# Fitting an antibody to a Streptomyces acyl carrier protein

The surface our binder covers is a patch of helix and loop, where acidic side chains mingle with greasy ones and a tryptophan. It belongs to an acyl carrier protein from an unclassified Streptomyces, and the binder is an antibody Fv. All structures and binding outcomes here are computed, reflecting a model's judgment of the interface rather than any measurement.

Target: MSVPATDRPTSTERTEHSVESLSSWLADRIALYLQRSPSEIVSTVPLAEYGLDSVAALSLCGDIEEDFDLVLEPTVAWDYPTVDALAGHLVEELRDVQSEAR

Starting design: VH: EVQLLESGGGLVQPGGSLRLSCAASGFTSSNYRMNWVRQAPGKGLEWVSSINKNGENTYYADSLKGRFTISRDNSKNTLYLQMNSLRAEDTAVYYCARLDISYLDIWGQGTLVTVSS VL: QSVLTQPPSASGTPGQRVTISCTGTSSNSESLAIISWYQQLPGTAPKLLIYGNDKRPSGVPNRFSGSKSGTSASLAISGLRSEDFADYYCGTLDLSRKVFVFGGGTRLEIK

This is the structural model for those sequences.
């Protein structure tokens, strides 16, 4: 199966982020690590209830760093325990990085 | 270089209070989750508490909830532990430690707290 | 709270290899933790010895190595030296309980 180009990072898509778009991206990645369908990931349910472990959390942090140029640590799951909470945090981190670069 | 320096330990009576400080130097502490770890004489390491980068989220070992309060002042690069209602079993060396990703990579030298009548 | 079990002591003679185990509890549905190891020389603060199960920080000799399989982790020390007399602790994050957990520690004696 050929992979559509729409899943690849582009500069335009990478620079415009919302809680909704990051929540969708996060749900897809978490489902991949848990070997589940994205539809099984409810954005308001704590990630610990899905059994997200430190290995999966580190992998997710690596993907975030590659895709968004952010550094996150697995303990963000303590502070922002749902997909929605984490997405909200990522939006703030991306805005802070852009602000400081100016 | 990168250093953590605890202070504020001493002798205190049961039921008393004490505030520990940990001064960070050589790095910006607001970039890291910070922790307190204690060790009773002749015993192993016991994690006590953690605080996130901006100080808004705090976590404690179950046995210590309600008596100890972790805080930080990022403008001073300093971590605190307020200890109230102290008991003899709180006698320990208290270390501050920096969390990097998932491990405690930098430790202070510790400060001794002795709770005795 | 989570439990990491270590033997309370281990011993060896100079030049030997020893291993120190660290065993956690888990179920079939729980994911495995990432283990770090800490060395505490007599009268000193702990220091990071191994991170990410098997990685050494700068300055740690390669005779220290870590490994993990299932719910069990091992610290191996080859070419034992008298300066390896210390207490060794494993540690891990527990993300669901929002704590950091240490093992009980292993006192390594060099005979």
């Amino acid at each position: 199966m050929s992979v559509p180009a729409t899943d690849r990072p582009t500069s335009t898509e990478r620079t415009e982020h919302s809680v909704e778009s990051l929540s969708s991206w996060l749900a897809d990645r978490i489902a991949l690590y848990l070997q589940r369908s994205p539809s099984e990931i409810v954005s308001t349910v704590p990630l610990a209830e899905y059994g997200l472990d430190s290995v999966a959390a580190l992998s997710l942090c690596g993907d975030i760093e590659e895709d968004f140029d952010l550094v996150l640590e697995p303990t963000v799951a303590w502070d922002y325990p749902t997909v929605d909470a984490l997405a909200g945090h990522l939006v703030e981190e991306l805005r802070d990085v852009q602000s400081e670069a100016r | 270089e990168v250093q953590l320096l605890e202070s504020g330990g001493g002798l205190v009576q049961p039921g008393g209070s004490l505030r520990l400080s940990c001064a960070a130097s050589g790095f910006t502490s607001s970039n890291y989750r910070m922790n307190w770890v204690r060790q009773a004489p002749g015993k192993g390491l016991e994690w006590v508490s953690s605080i996130n980068k901006n100080g808004e989220n705090t976590y404690y070992a179950d046995s210590l909830k309600g008596r100890f309060t972790i805080s930080r002042d990022n403008s001073k690069n300093t971590l605190y532990l307020q200890m109230n209602s102290l008991r003899a079993e709180d006698t320990a060396v208290y270390y501050c430690a920096r969390l990097d990703i998932s491990y405690l990579d930098i430790w202070g030298q510790g400060t001794l707290v002795t709770v005795s009548s | 709270q989570s439990v990491l079990t270590q033997p309370p002591s281990a011993s060896g003679t100079p030049g030997q290899r020893v291993t120190i185990s660290c065993t956690g509890t888990s179920s079939n549905s729980e994911s495995l933790a990432i283990i770090s190891w800490y060395q505490q020389l007599p009268g000193t603060a702990p220091k990071l010895l191994i991170y990410g199960n098997d990685k050494r920080p700068s300055g740690v000799p390669n005779r220290f190595s870590g490994s993990k399989s299932g719910t069990s982790a091992s610290l191996a020390i080859s070419g034992l030296r008298s300066e390896d007399f210390a207490d060794y602790y494993c540690g891990t994050l527990d993300l669901s309980r929002k704590v950091f957990v240490f093992g009980g520690g292993t006192r390594l004696e060099i005979k």

Numbering runs sequentially along each chain. Antibody residues are marked heavy-chain or light-chain, and all others are the target's. The starting design is our first lead.

Round 1. Heavy-chain N57->D, in CDR-H2, comes with light-chain L95->I, in CDR-L3. The asparagine rests on D79, while the leucine touches S54, P74 and W78 and hydrogen-bonds to W78 through its backbone. Per the model, the pair probably impairs recognition severely. No reliable pose emerges. An acid beside D79 may be repelled, and isoleucine's earlier branch may fit badly.

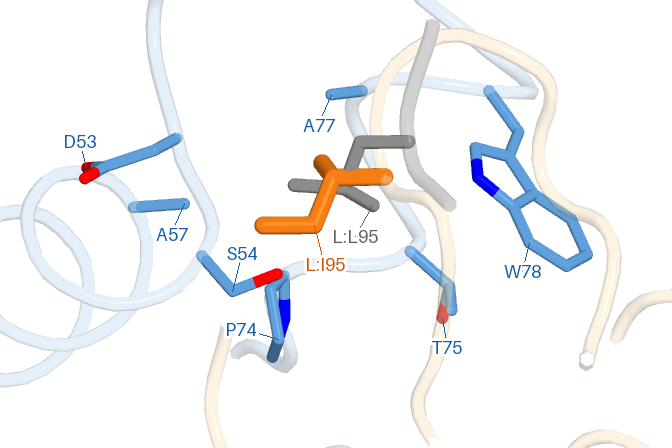
Light-chain L95->I near S54, P74 and W78, with the old side chain gray, the new one orange and the target blue. The close-ups each come from a single predicted structure, whose polar contacts are dashed; the text goes by what most predictions agree on, which may be fewer bonds.

Round 2. CDR-H3 takes heavy-chain D100->S and I101->F. The aspartate sits near the like-charged E73; the isoleucine contacts L58, E73 and P74, with a backbone hydrogen bond to E73. The predicted effect on binding is a large reduction, and the model cannot place the antibody confidently. Any relief from removing the charge may be outweighed by the bulky ring.

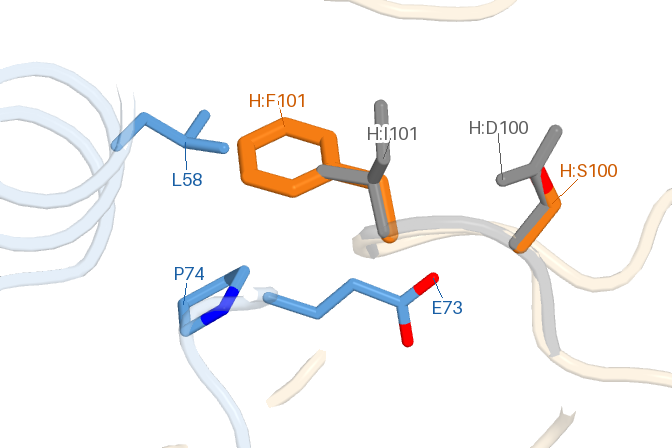
Heavy-chain D100->S and I101->F beside L58, E73 and P74.

Round 3. Light-chain D94->M and V99->W replace two CDR-L3 residues that only graze W78. In summary, the pair is a major predicted setback, with no dependable pose. Tryptophan may be too large for this loop, though the substitutions are not tested separately.

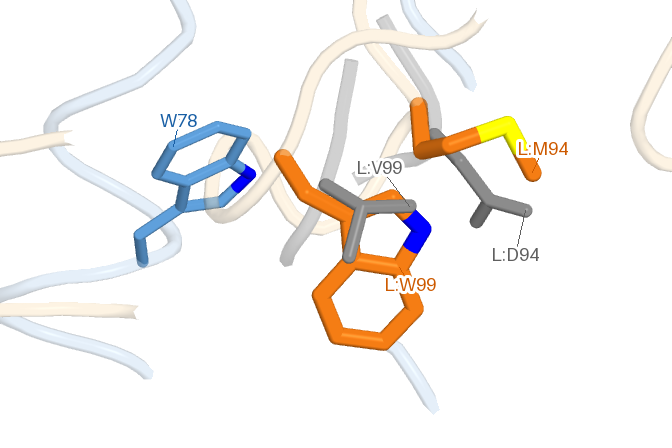
Light-chain D94->M and V99->W near W78.

Round 4. Heavy-chain I101->V trims the residue on L58, E73 and P74, while light-chain D94->M returns at the edge of W78. Against the current lead, this is predicted to be a better binder, and both substitutions carry forward. The valine keeps only P74 and the methionine still just brushes W78, so contacts do not explain the gain. Methionine's presence here points toward tryptophan as round 3's problem.

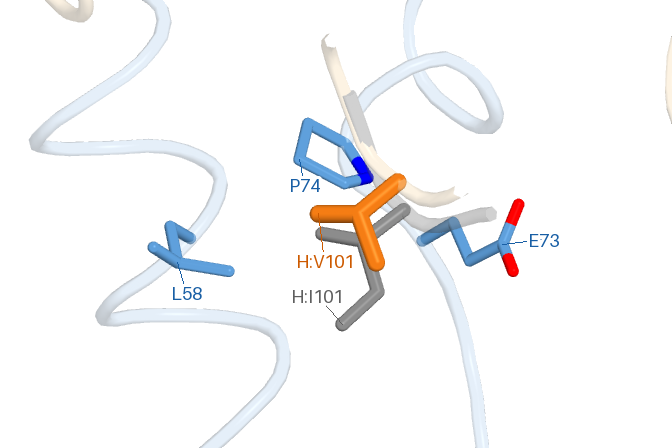
Heavy-chain I101->V with L58, E73 and P74.

Round 5. Light-chain A33->F changes a CDR-L1 residue skimming S54 and V55, and light-chain L93->Y changes a CDR-L3 residue lying against T75 and W78. The modelled binder holds on far more loosely than the current lead. Its placement is uncertain, perhaps because one or both rings crowd the interface.

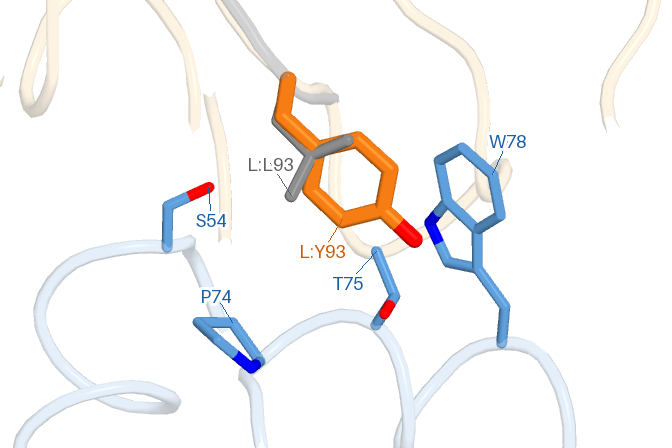
Light-chain L93->Y among S54, P74, T75 and W78.

Round 6. Heavy-chain Y59->L is paired with light-chain E30->R. The CDR-H2 tyrosine leans on W78 and hydrogen-bonds to D79 and to the backbones of both; the CDR-L1 glutamate hardly reaches D53. The pair likely makes a much looser binder, without a convincing pose. Leucine's side chain cannot hydrogen-bond, a plausible cost even if arginine suits the acidic D53.

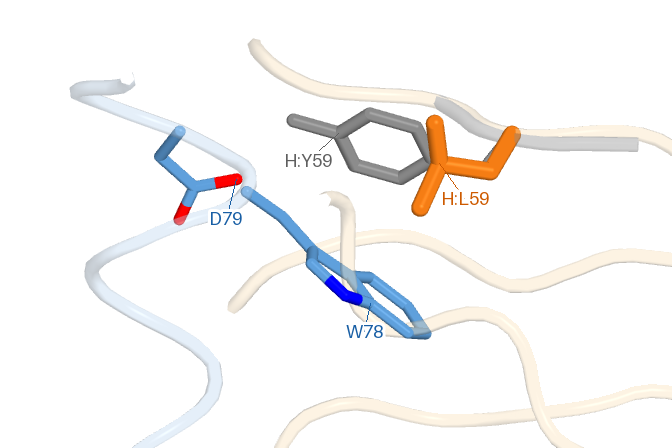
Heavy-chain Y59->L beside W78 and D79.

Round 7. Heavy-chain R33->Q stands alone in CDR-H1. The arginine forms a salt bridge with D79, hydrogen-bonds to T75 and its backbone, and presses against T75 and W78. Per the model, recognition probably suffers badly, and no trustworthy pose remains. Glutamine is shorter and neutral, so arginine's reach and charge appear to matter.

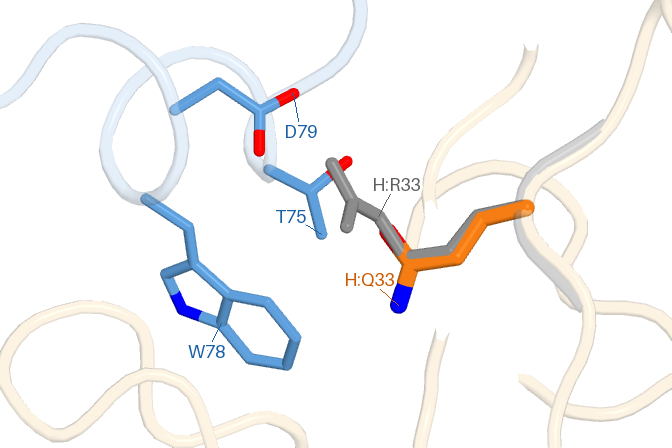
Heavy-chain R33->Q with T75, W78 and D79.

Round 8. Light-chain L93->F and L95->F replace the leucine on T75 and W78 and the one now touching D53, S54, P74 and W78. The computed effect is a steep reduction in binding. The model settles on no clear arrangement, suggesting that at least one site cannot take a rigid ring.

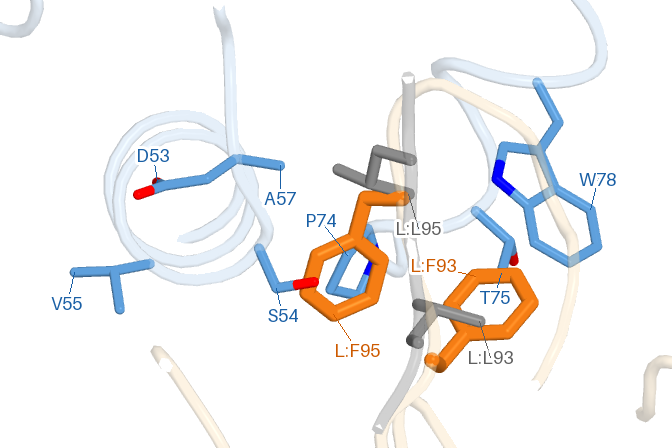
Light-chain L93->F and L95->F near S54, P74, T75 and W78.

Round 9. Light-chain V99->S revisits the valine at the fringe of W78. The predicted verdict is an improvement, and this becomes the current lead. Serine also makes little contact, but its surroundings shift: light-chain A33 settles on D53, the light-chain M94 backbone hydrogen-bonds to W78, and light-chain L95 leaves S54. A small polar residue may let CDR-L3 seat itself better.

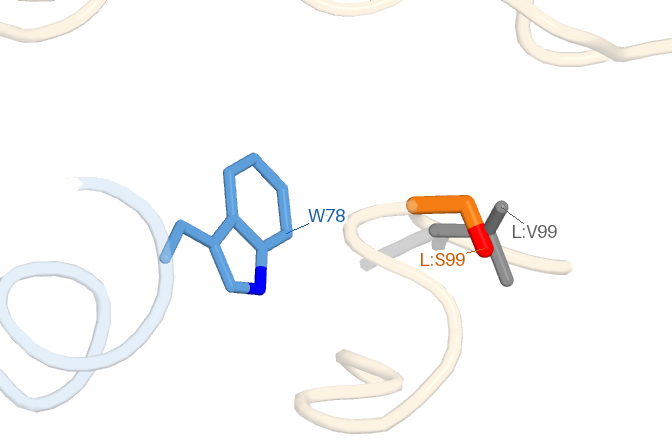
Light-chain V99->S near W78.

Round 10. Heavy-chain R33->N and light-chain L93->Y alter two residues that contact T75 and W78, the arginine also pairing with D79. The variant is predicted to be a far poorer binder and has no secure pose. Asparagine, like glutamine, cannot form the salt bridge, and the tyrosine may add crowding.

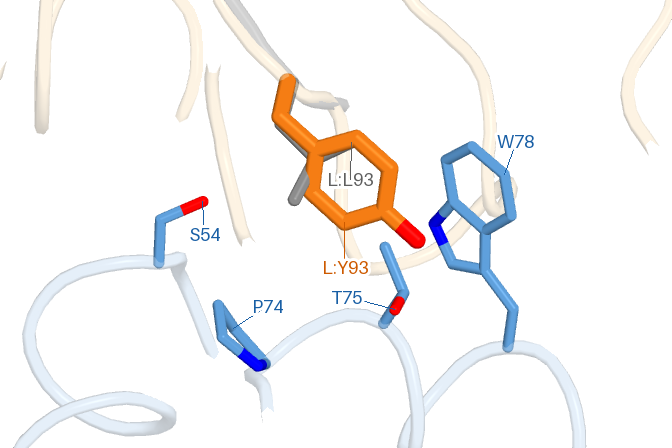
Light-chain L93->Y with S54, P74, T75 and W78.

Round 11. Heavy-chain N52->R replaces a CDR-H2 asparagine that touches and hydrogen-bonds to D79. The antibody is expected to grip much more loosely, and its position is unresolved. A positive charge looks attractive here, but heavy-chain R33 already pairs with D79, and a second arginine may not fit.

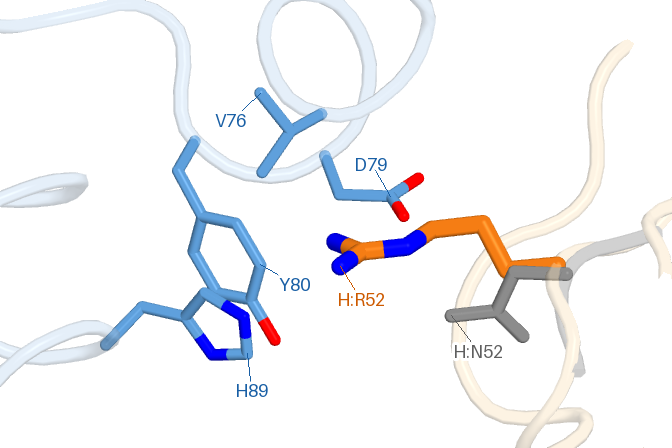
Heavy-chain N52->R near V76, D79, Y80 and H89.

Round 12. Heavy-chain V101->G removes the side chain resting on P74, while light-chain L93->W enlarges the one on T75 and W78. Together they likely make a far looser binder, which the model cannot confidently seat. Glycine may leave a gap, and tryptophan may overfill its site.

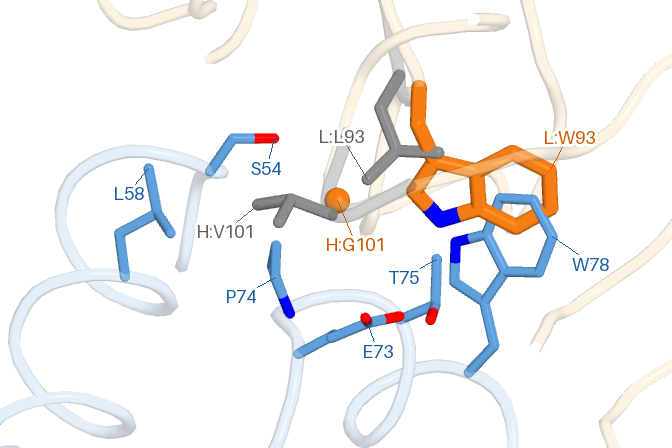
Heavy-chain V101->G and light-chain L93->W around P74, T75 and W78.

Round 13. Heavy-chain Y59->R replaces the tyrosine bonded to W78 and D79, and heavy-chain L99->F changes a CDR-H3 residue just brushing T75. Per the model, recognition is probably greatly impaired, with no credible pose. Arginine may not reproduce tyrosine's flat ring and well-placed hydroxyl, though the phenylalanine could also be responsible.

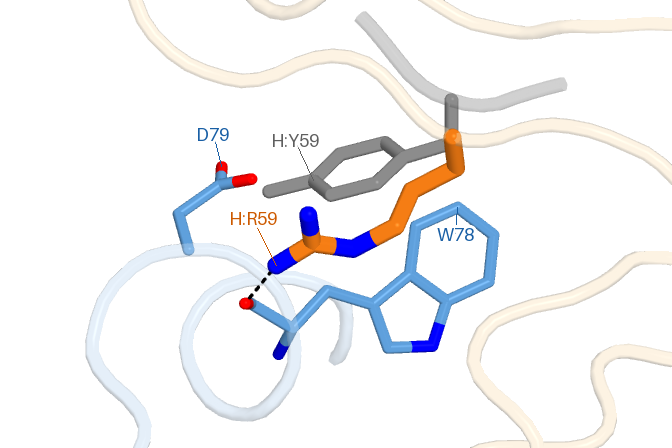
Heavy-chain Y59->R beside W78 and D79.

Round 14. Heavy-chain L99->S shrinks that marginal neighbor of T75, and light-chain A33->I enlarges the residue now against D53. The predicted effect is a sharp reduction, leaving the pose in doubt. The leucine may support its own loop, or the alanine's site may be too tight for isoleucine.

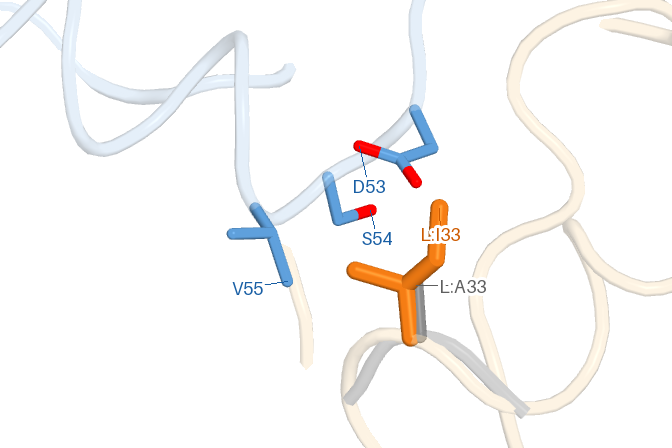
Light-chain A33->I near D53, S54 and V55.

Round 15. Heavy-chain N52->V changes only the asparagine hydrogen-bonded to D79. It adds up to a large computed setback, with no firm placement. Since arginine also fares badly, this spot seems to prefer a side chain that is both compact and polar.

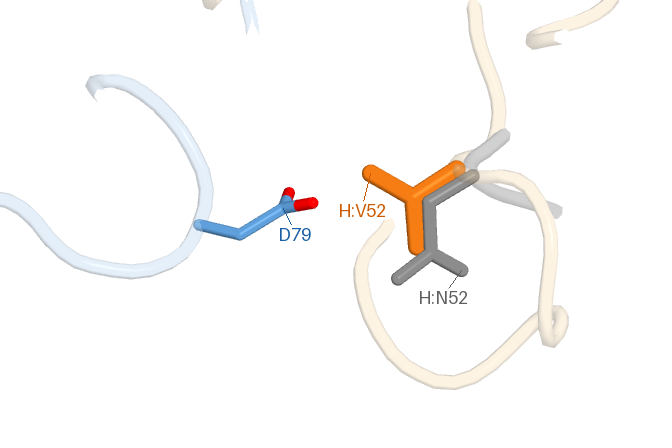
Heavy-chain N52->V beside D79.

Round 16. Heavy-chain S102->G alters a CDR-H3 residue with no consistent target contact. Against the current lead, it is predicted to be a much poorer binder. The glycine grazes E73 and P74, and heavy-chain V101 trades its P74 contact for a backbone hydrogen bond to E73. Both light-chain contacts gained in round 9 disappear, suggesting that a more flexible loop unsettles the wider interface.

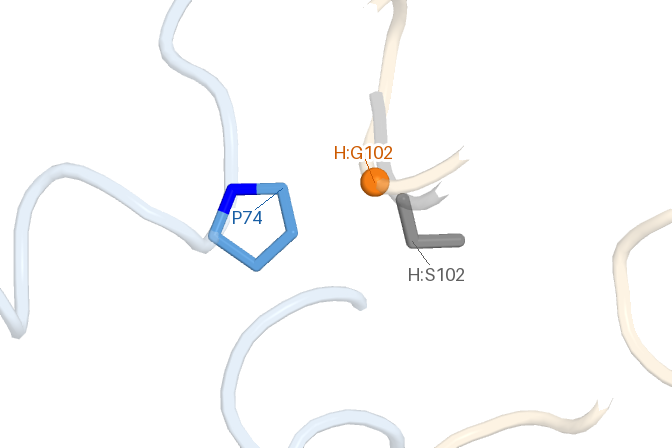
Heavy-chain S102->G near P74.

Round 17. Heavy-chain N57->F replaces the asparagine resting on D79, and light-chain M94->S changes the residue whose backbone bonds to W78. The modelled antibody holds on more tightly than the current lead, so both are kept. Phenylalanine covers D79 and Y80, and serine retains the backbone bond. Light-chain K98 gains a hydrogen bond to the W78 backbone, and light-chain L95 regains S54 but leaves W78. Heavy-chain N52 loses its bond to D79, and heavy-chain R33 its bond to the T75 backbone. Aromatic contact with Y80 may help, but neither substitution is isolated.

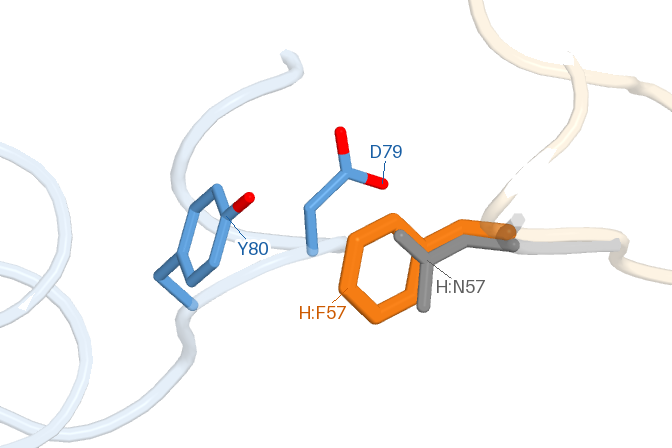
Heavy-chain N57->F with D79 and Y80.

The round 17 design is the best overall, with a confidently modelled interface and far better predicted binding than the start. It carries heavy-chain N57->F and I101->V, plus light-chain D94->S and V99->S.

Final design: VH: EVQLLESGGGLVQPGGSLRLSCAASGFTSSNYRMNWVRQAPGKGLEWVSSINKNGEFTYYADSLKGRFTISRDNSKNTLYLQMNSLRAEDTAVYYCARLDVSYLDIWGQGTLVTVSS VL: QSVLTQPPSASGTPGQRVTISCTGTSSNSESLAIISWYQQLPGTAPKLLIYGNDKRPSGVPNRFSGSKSGTSASLAISGLRSEDFADYYCGTLSLSRKSFVFGGGTRLEIK

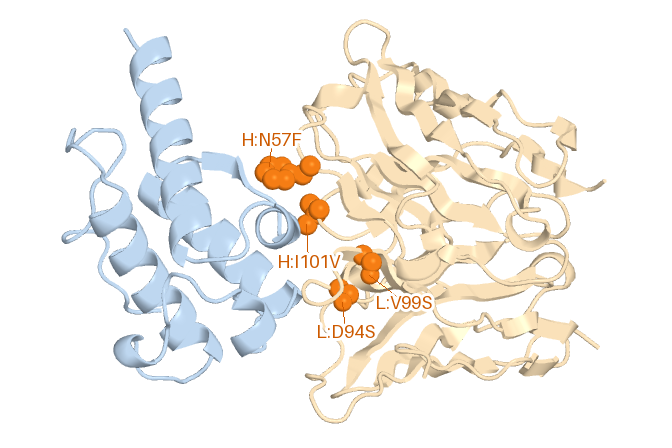
The whole final complex, target pale blue and binder pale orange, with changed side chains as orange spheres.

For this target, the predictions favor a binder built around T75, W78 and D79. Heavy-chain R33 supplies a long, positive side chain, and heavy-chain Y59 a ring that also hydrogen-bonds. Light-chain L93 and K98 rest against W78, while heavy-chain F57 extends the contact to Y80. Heavy-chain N52 seems worth keeping, although its bond to D79 is absent from the final model.

Elsewhere, the predictions favor modest side chains: heavy-chain V101 on P74, light-chain A33, I34 and L95 around S54, and serines at light-chain 94 and 99. The clearest things to avoid, each tested alone, are glutamine at heavy-chain 33, arginine or valine at heavy-chain 52, and glycine at heavy-chain 102. Rings at light-chain 93, larger residues at light-chain 33 and replacements for heavy-chain Y59 also look unfavorable, though that evidence comes only from paired substitutions.